What Makes a Better Minibinder for DltD

The target is protein DltD from Aeribacillus, possibly a single domain of it.

Target sequence: MDILLEERENQTIYFYCIASNDYRYDLAVIFSNQFFGKAMVMSLQTERFMLMCKEDIDKEEIWADKLGIHCTDTEQCKDFFRTILTNHHLAEQY

Starting minibinder: MKKYEVVSEEGGIGFKFDIEIYDDGTADLTIIAVEGEEVREVSMRITAEQARQILKIVIKNSSDPSSVRVSN

The two are predicted to dock like this:
Amino acid sequence: MDILLEERENQTIYFYCIASNDYRYDLAVIFSNQFFGKAMVMSLQTERFMLMCKEDIDKEEIWADKLGIHCTDTEQCKDFFRTILTNHHLAEQY
Amino acid sequence: MKKYEVVSEEGGIGFKFDIEIYDDGTADLTIIAVEGEEVREVSMRITAEQARQILKIVIKNSSDPSSVRVSN
Repeated sequence: MDILLEERENQTIYFYCIASNDYRYDLAVIFSNQFFGKAMVMSLQTERFMLMCKEDIDKEEIWADKLGIHCTDTEQCKDFFRTILTNHHLAEQY
Repeated sequence: MKKYEVVSEEGGIGFKFDIEIYDDGTADLTIIAVEGEEVREVSMRITAEQARQILKIVIKNSSDPSSVRVSN
């Protein structure tokens, strides 16, 4: 999974453009301690959103259809979500 | 300045998105999350273009499309 674009407009929202061999996914991710320990993940393709935490990553049935992620890409998207959710998780521990 | 209010629901949590878009190309996004009696608020400054992208998503996911409010 290649991250083609990451733009930091402020510390709480990120717009990601990620691509596989066959598909492109554009996601907006909002990190906040106020989302009950989760991040808000929005798909620009499906125009749907959800709250996601690290425990949701291995359960692709929760997020793949909602975010429009094709079954051939779910394992690579798990690695992407692990990366971004781990990088922003530390604010909650204190 | 235009102000949009959109109500939606996901995963048993109610959301209210307040989006204020300014003429200078900036915007403020406020998200109010409600679960039971707990109310949480997140505010951030974004670009007007980012706000329009988010507005399109949240309007499509609105629990009542007629509840979308626009004001100056």

All structures and binding outcomes here are computer predictions, not measurements.

Trial 1. What happens on changing the binder's glutamate 10 to aspartate and glutamine 50 to asparagine? Glu10, on the first strand, touches target Phe49 and Met50 and forms a salt bridge with Lys66; Gln50, on the helix, meets target Phe15. Result: The pair is predicted to be harmful, so the start remains the working design. Asn50 still reaches Phe15, while Asp10 keeps only the salt bridge. Either shortening could be responsible.

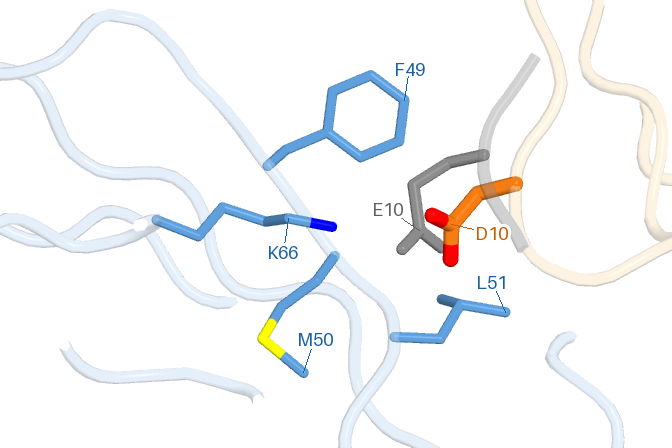
Glutamate 10 to aspartate near target Phe49, Met50, Leu51 and Lys66, with old side chains gray, new ones orange and target residues blue. These views use one predicted model apiece and draw its polar contacts as dashes; the text counts only contacts that most of the models share.

Trial 2. What about glutamate 10 to lysine with isoleucine 54 to alanine? Glu10 pairs with target Lys66, and the helix's Ile54 rests against target Ile13 and Met42. Result: This is predicted to be very harmful and is dropped. Lys10 retains only Phe49, and Ala54 has no steady partner. Lost charge pairing and lost hydrophobic bulk may both matter.

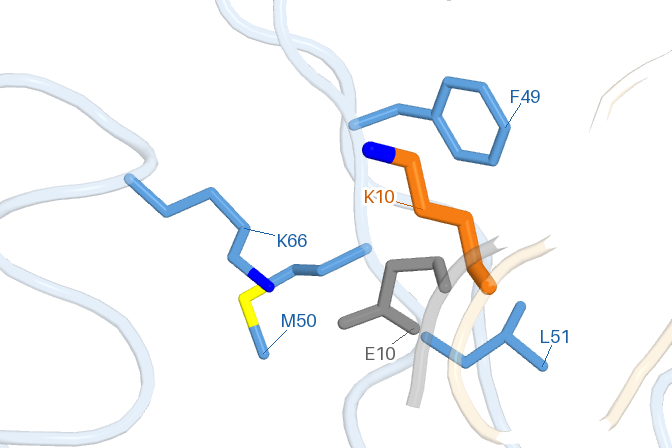
Glutamate 10 to lysine near target Phe49, Met50, Leu51 and Lys66.

Trial 3. How do glutamate 35 to aspartate and glutamate 38 to leucine fare? From the third and fourth strands, both glutamates touch target Phe36. Result: The mutations are predicted to be harmless, but are not adopted. Both replacements still meet Phe36, suggesting a tolerant contact.

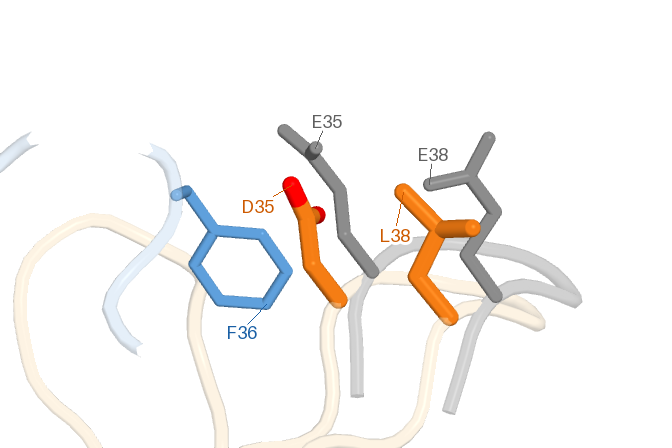
Glutamate 35 to aspartate and glutamate 38 to leucine beside target Phe36.

Trial 4. What if glutamate 10 to aspartate accompanies phenylalanine 15 to leucine? Glu10 meets target Phe49, Met50 and Lys66; the second strand's Phe15 meets target Met40, Phe49 and Leu51. Result: Predicted to be helpful, both enter the working design. Asp10 keeps Met50 and Lys66 and hydrogen-bonds to Leu51's backbone. Leu15 gives up Leu51, which binder Ile13 now touches. Given trial 1, aspartate's value may depend on the accompanying mutation.

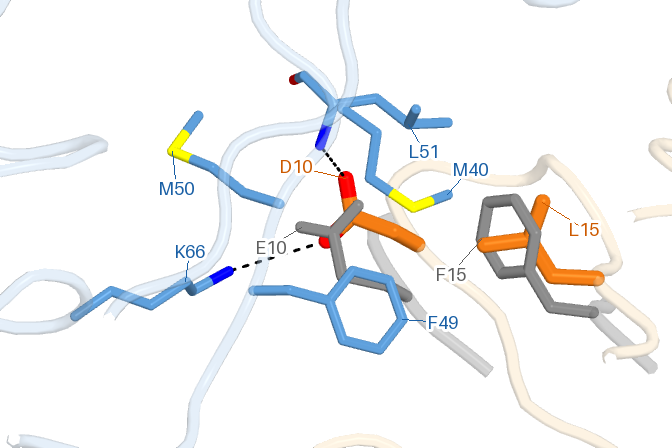
Glutamate 10 to aspartate and phenylalanine 15 to leucine near target Met40, Phe49, Met50, Leu51 and Lys66.

Trial 5. What follows from glutamate 35 to arginine and asparagine 61 to serine? Glu35 touches target Phe36; the helix's Asn61 touches target Arg48 and Phe49 and hydrogen-bonds to Glu47's backbone. Result: The pair is predicted to be helpful and is carried forward. Ser61 loses only Arg48, while Arg35 adds a salt bridge to target Glu92, a plausible but unisolated source of the gain.

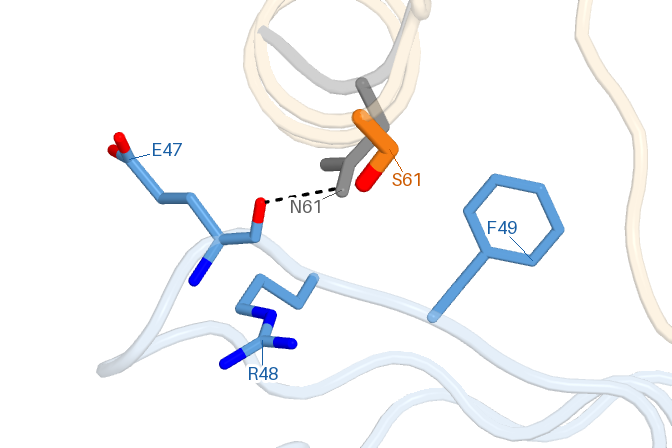
Asparagine 61 to serine near target Glu47, Arg48 and Phe49.

Trial 6. How about phenylalanine 17 to tyrosine with glutamine 50 to glutamate? The second strand's Phe17 lies against target Met40 and Phe49, and Gln50 against target Phe15. Result: The change is predicted to be harmful and is set aside. Glu50 keeps its partner, but Tyr17 and binder Ile57 both lose Phe49. A hydroxyl or a charge may suit these nonpolar surfaces poorly.

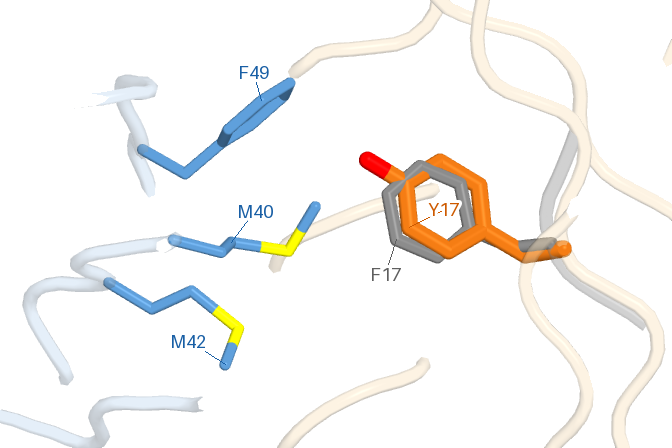
Phenylalanine 17 to tyrosine near target Met40, Met42 and Phe49.

Trial 7. What do isoleucine 46 to leucine and aspartate 64 to serine do? The fourth strand's Ile46 only grazes target Ile13, and Asp64, in a loop, has no steady partner. Result: Both are kept, being together predicted to be helpful. Leu46 settles against Ile13, while Ser64 stays clear. Binder Ile54 gains target Phe15, and Lys60 hydrogen-bonds to target Thr46's backbone, though Ser61 loses its hydrogen bond. Closer hydrophobic packing may explain the gain.

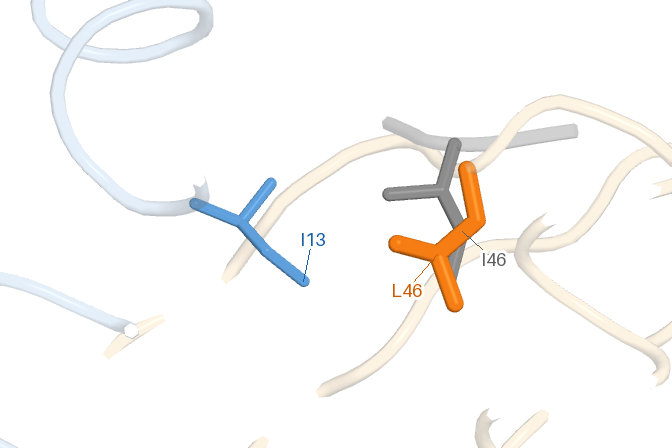
Isoleucine 46 to leucine beside target Ile13.

Trial 8. What comes of leucine 46 to phenylalanine and glutamine 50 to methionine? The old residues touch target Ile13 and Phe15, respectively. Result: The pair is predicted to be very harmful and is discarded. Both contacts survive, but binder Met44 and Ile54 lose Ile13. Perhaps the larger ring crowds them out, though methionine may contribute.

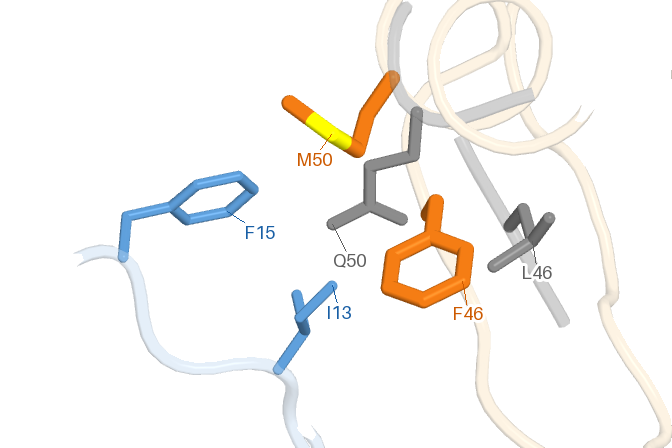
Leucine 46 to phenylalanine and glutamine 50 to methionine near target Ile13 and Phe15.

Trial 9. What if phenylalanine 17 to tyrosine comes with glutamine 53 to asparagine? Phe17 contacts target Met40 and Phe49; the helix's Gln53 contacts target Leu44. Result: Predicted to be harmful, this leaves the working design unchanged. Asn53 keeps Leu44, but Tyr17 and binder Ile57 again lose Phe49. The repetition points toward the hydroxyl without isolating it.

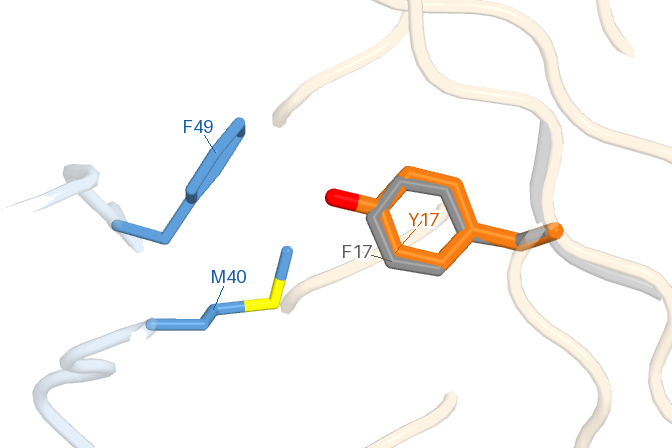
Phenylalanine 17 to tyrosine near target Met40 and Phe49, with the old binder overlaid on the new pose.

Trial 10. How does the helix take glutamine 50 to glutamate and isoleucine 57 to glutamate? Gln50 meets target Phe15, while Ile57 nestles among target Met42, Leu44, Glu47, Arg48 and Phe49. Result: This is predicted to be very harmful and is dropped. No reliable bound arrangement emerges, so new contacts are unknown. Placing an acid among hydrophobic residues and beside Glu47 is probably costly.

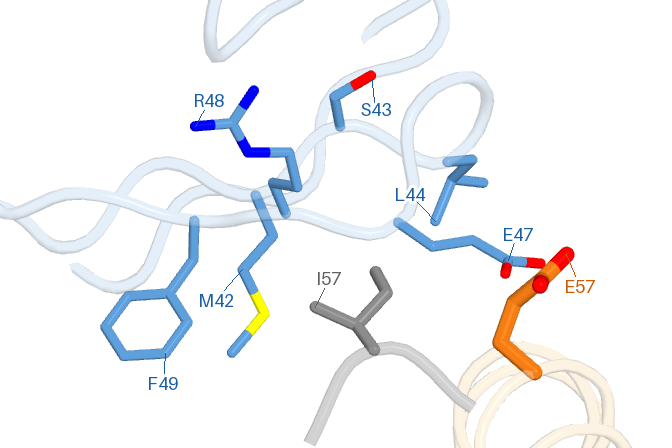
Isoleucine 57 to glutamate near target Met42, Ser43, Leu44, Glu47, Arg48 and Phe49, with the variant overlaid on the earlier pose.

Trial 11. What of aspartate 10 to valine and leucine 15 to tyrosine? Asp10 engages target Met50, Leu51 and Lys66; Leu15 touches target Met40 and Phe49. Result: The mutations are predicted to be harmful, and neither stays. Val10 touches Phe49 and Leu51, while Tyr15 trades Phe49 for Phe35 and Leu51. These contacts apparently cannot replace the aspartate's salt bridge and hydrogen bond.

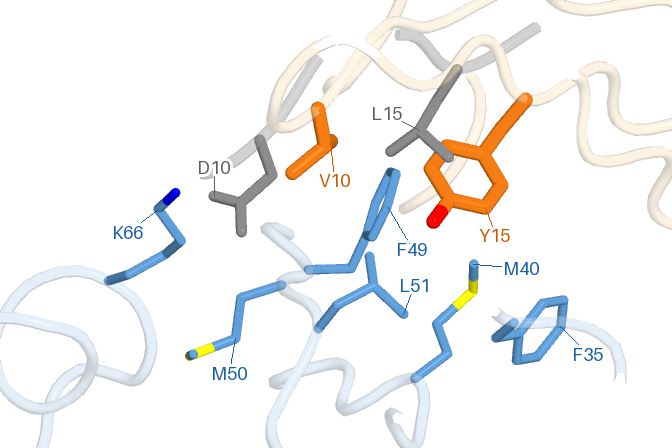
Aspartate 10 to valine and leucine 15 to tyrosine near target Phe35, Met40, Phe49, Met50, Leu51 and Lys66.

Trial 12. What happens with phenylalanine 17 to tryptophan and glutamine 53 to leucine? Phe17 touches target Met40 and Phe49, and Gln53 touches target Leu44. Result: Though predicted to be harmless, the pair is not adopted. Both replacements keep those partners. Binder Ile57 loses Phe49 here too, so the tyrosine variants' trouble more likely lies in position 17's own lost contact.

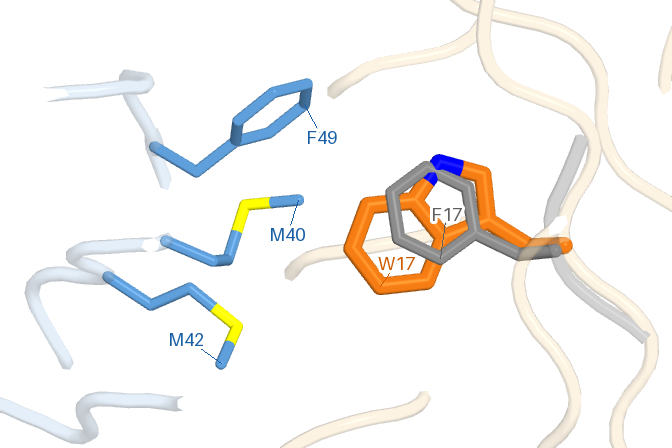
Phenylalanine 17 to tryptophan near target Met40, Met42 and Phe49.

Trial 13. How do isoleucine 31 to leucine and alanine 33 to leucine fare on the third strand? Both old residues touch target Phe35, and Ile31 also reaches Met40. Result: They are predicted to be very harmful and are dropped. Those contacts persist and Leu33 adds Phe36, though binder Asp10 slips from packing against target Leu51. The contacts do not explain so large a loss.

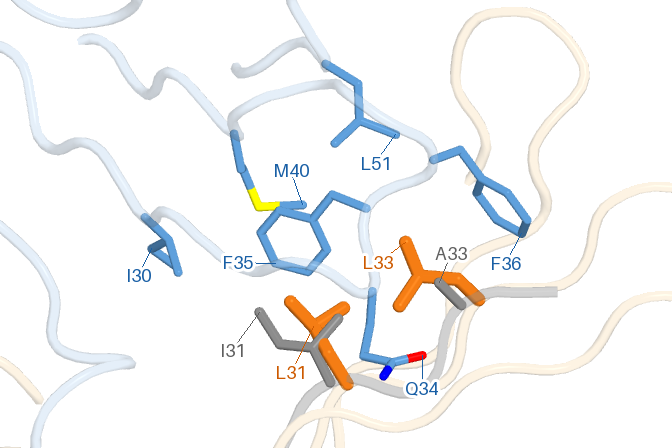
Isoleucine 31 to leucine and alanine 33 to leucine near target Ile30, Gln34, Phe35, Phe36, Met40 and Leu51.

Trial 14. What about isoleucine 57 to valine and lysine 60 to arginine? Ile57 spans target Met42, Leu44 and Glu47 through Phe49; Lys60, further along the helix, bonds to target Glu47 and Thr46's backbone. Result: The pair is predicted to be harmless, and the working design stands. Val57 loses Leu44 and Phe49, and Arg60 loses Thr46 but keeps the salt bridge. Preserving hydrophobicity and charge seems sufficient.

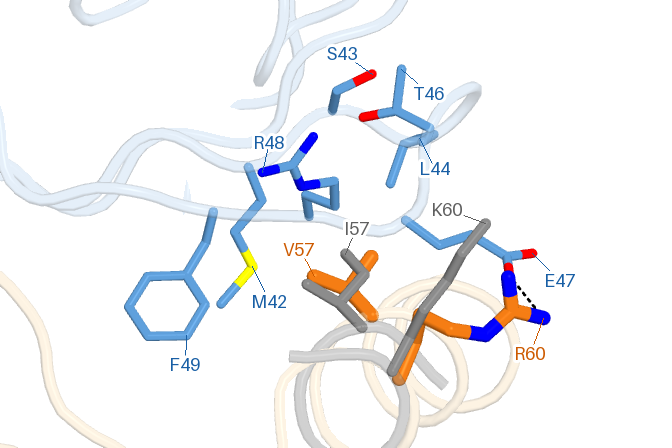
Isoleucine 57 to valine and lysine 60 to arginine near target Met42, Ser43, Leu44, Thr46, Glu47, Arg48 and Phe49.

Trial 15. What follows from lysine 56 to arginine and isoleucine 57 to asparagine? The helix's Lys56 just brushes target Glu47, while Ile57 covers the patch around target Met42. Result: Predicted to be very harmful, both are discarded. Arg56 remains peripheral, and Asn57 retains only Glu47. As in trial 10, a polar residue probably cannot replace the hydrophobic packing.

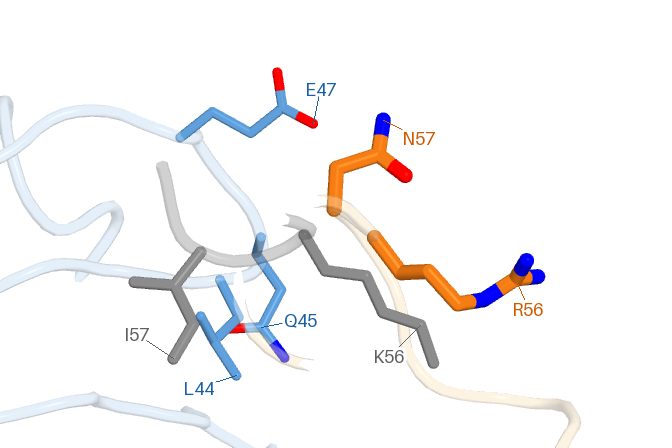
Lysine 56 to arginine and isoleucine 57 to asparagine near target Leu44, Gln45 and Glu47, with the old binder overlaid on the new pose.

Trial 16. What do serine 8 to lysine and lysine 60 to glutamate do? The first strand's Ser8 touches target Phe49; Lys60 bonds to target Glu47 and Thr46. Result: The pair is predicted to be harmful and is not kept. Lys8 still meets Phe49, but Glu60 loses both bonds and sits near Glu47, where like charges probably repel.

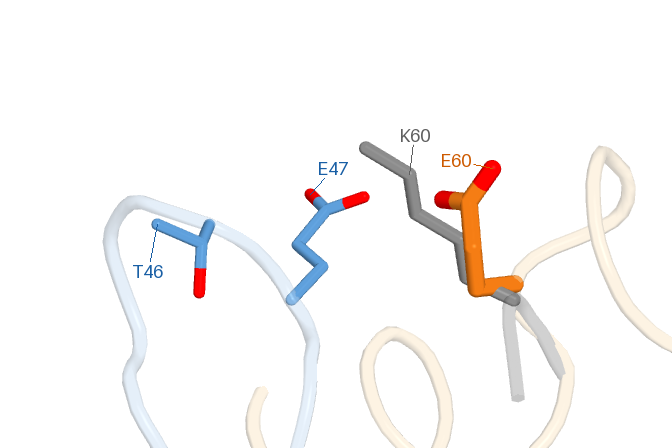
Lysine 60 to glutamate near target Thr46 and Glu47.

The best design combines the mutations of trials 4, 5 and 7. Its interface is modelled confidently, and it is predicted to bind far better than the start.

Final sequence: MKKYEVVSEDGGIGLKFDIEIYDDGTADLTIIAVRGEEVREVSMRLTAEQARQILKIVIKSSSSPSSVRVSN

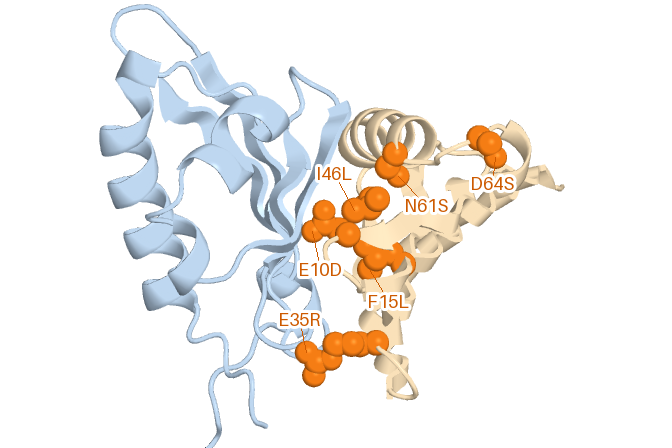
The final complex, with the target pale blue, the binder pale orange and side chains differing from the start as orange spheres.

What does this target want? Mutations came in pairs, so individual preferences are inferences. The predictions favor hydrophobic binder residues at the core: leucine at 15 and phenylalanine or tryptophan at 17 against target Met40 and Phe49, leucine at 46 and isoleucine at 54 against target Ile13, and isoleucine or valine at 57 against target Met42. They favor retaining binder Ile31 and Ala33 by target Phe35, and binder Gln50 by target Phe15.

Around that core, they favor aspartate at 10 for target Lys66, alongside binder Leu15, and lysine or arginine at 60 for target Glu47. Arginine at 35 and serine at 61 and 64 belong to the best design, although the salt bridge to target Glu92 does not persist there. The predictions disfavor removing the acid at 10, placing one at 60, polar residues at 57, tyrosine at 15 or 17, alanine at 54, and extra bulk at 33 or 46.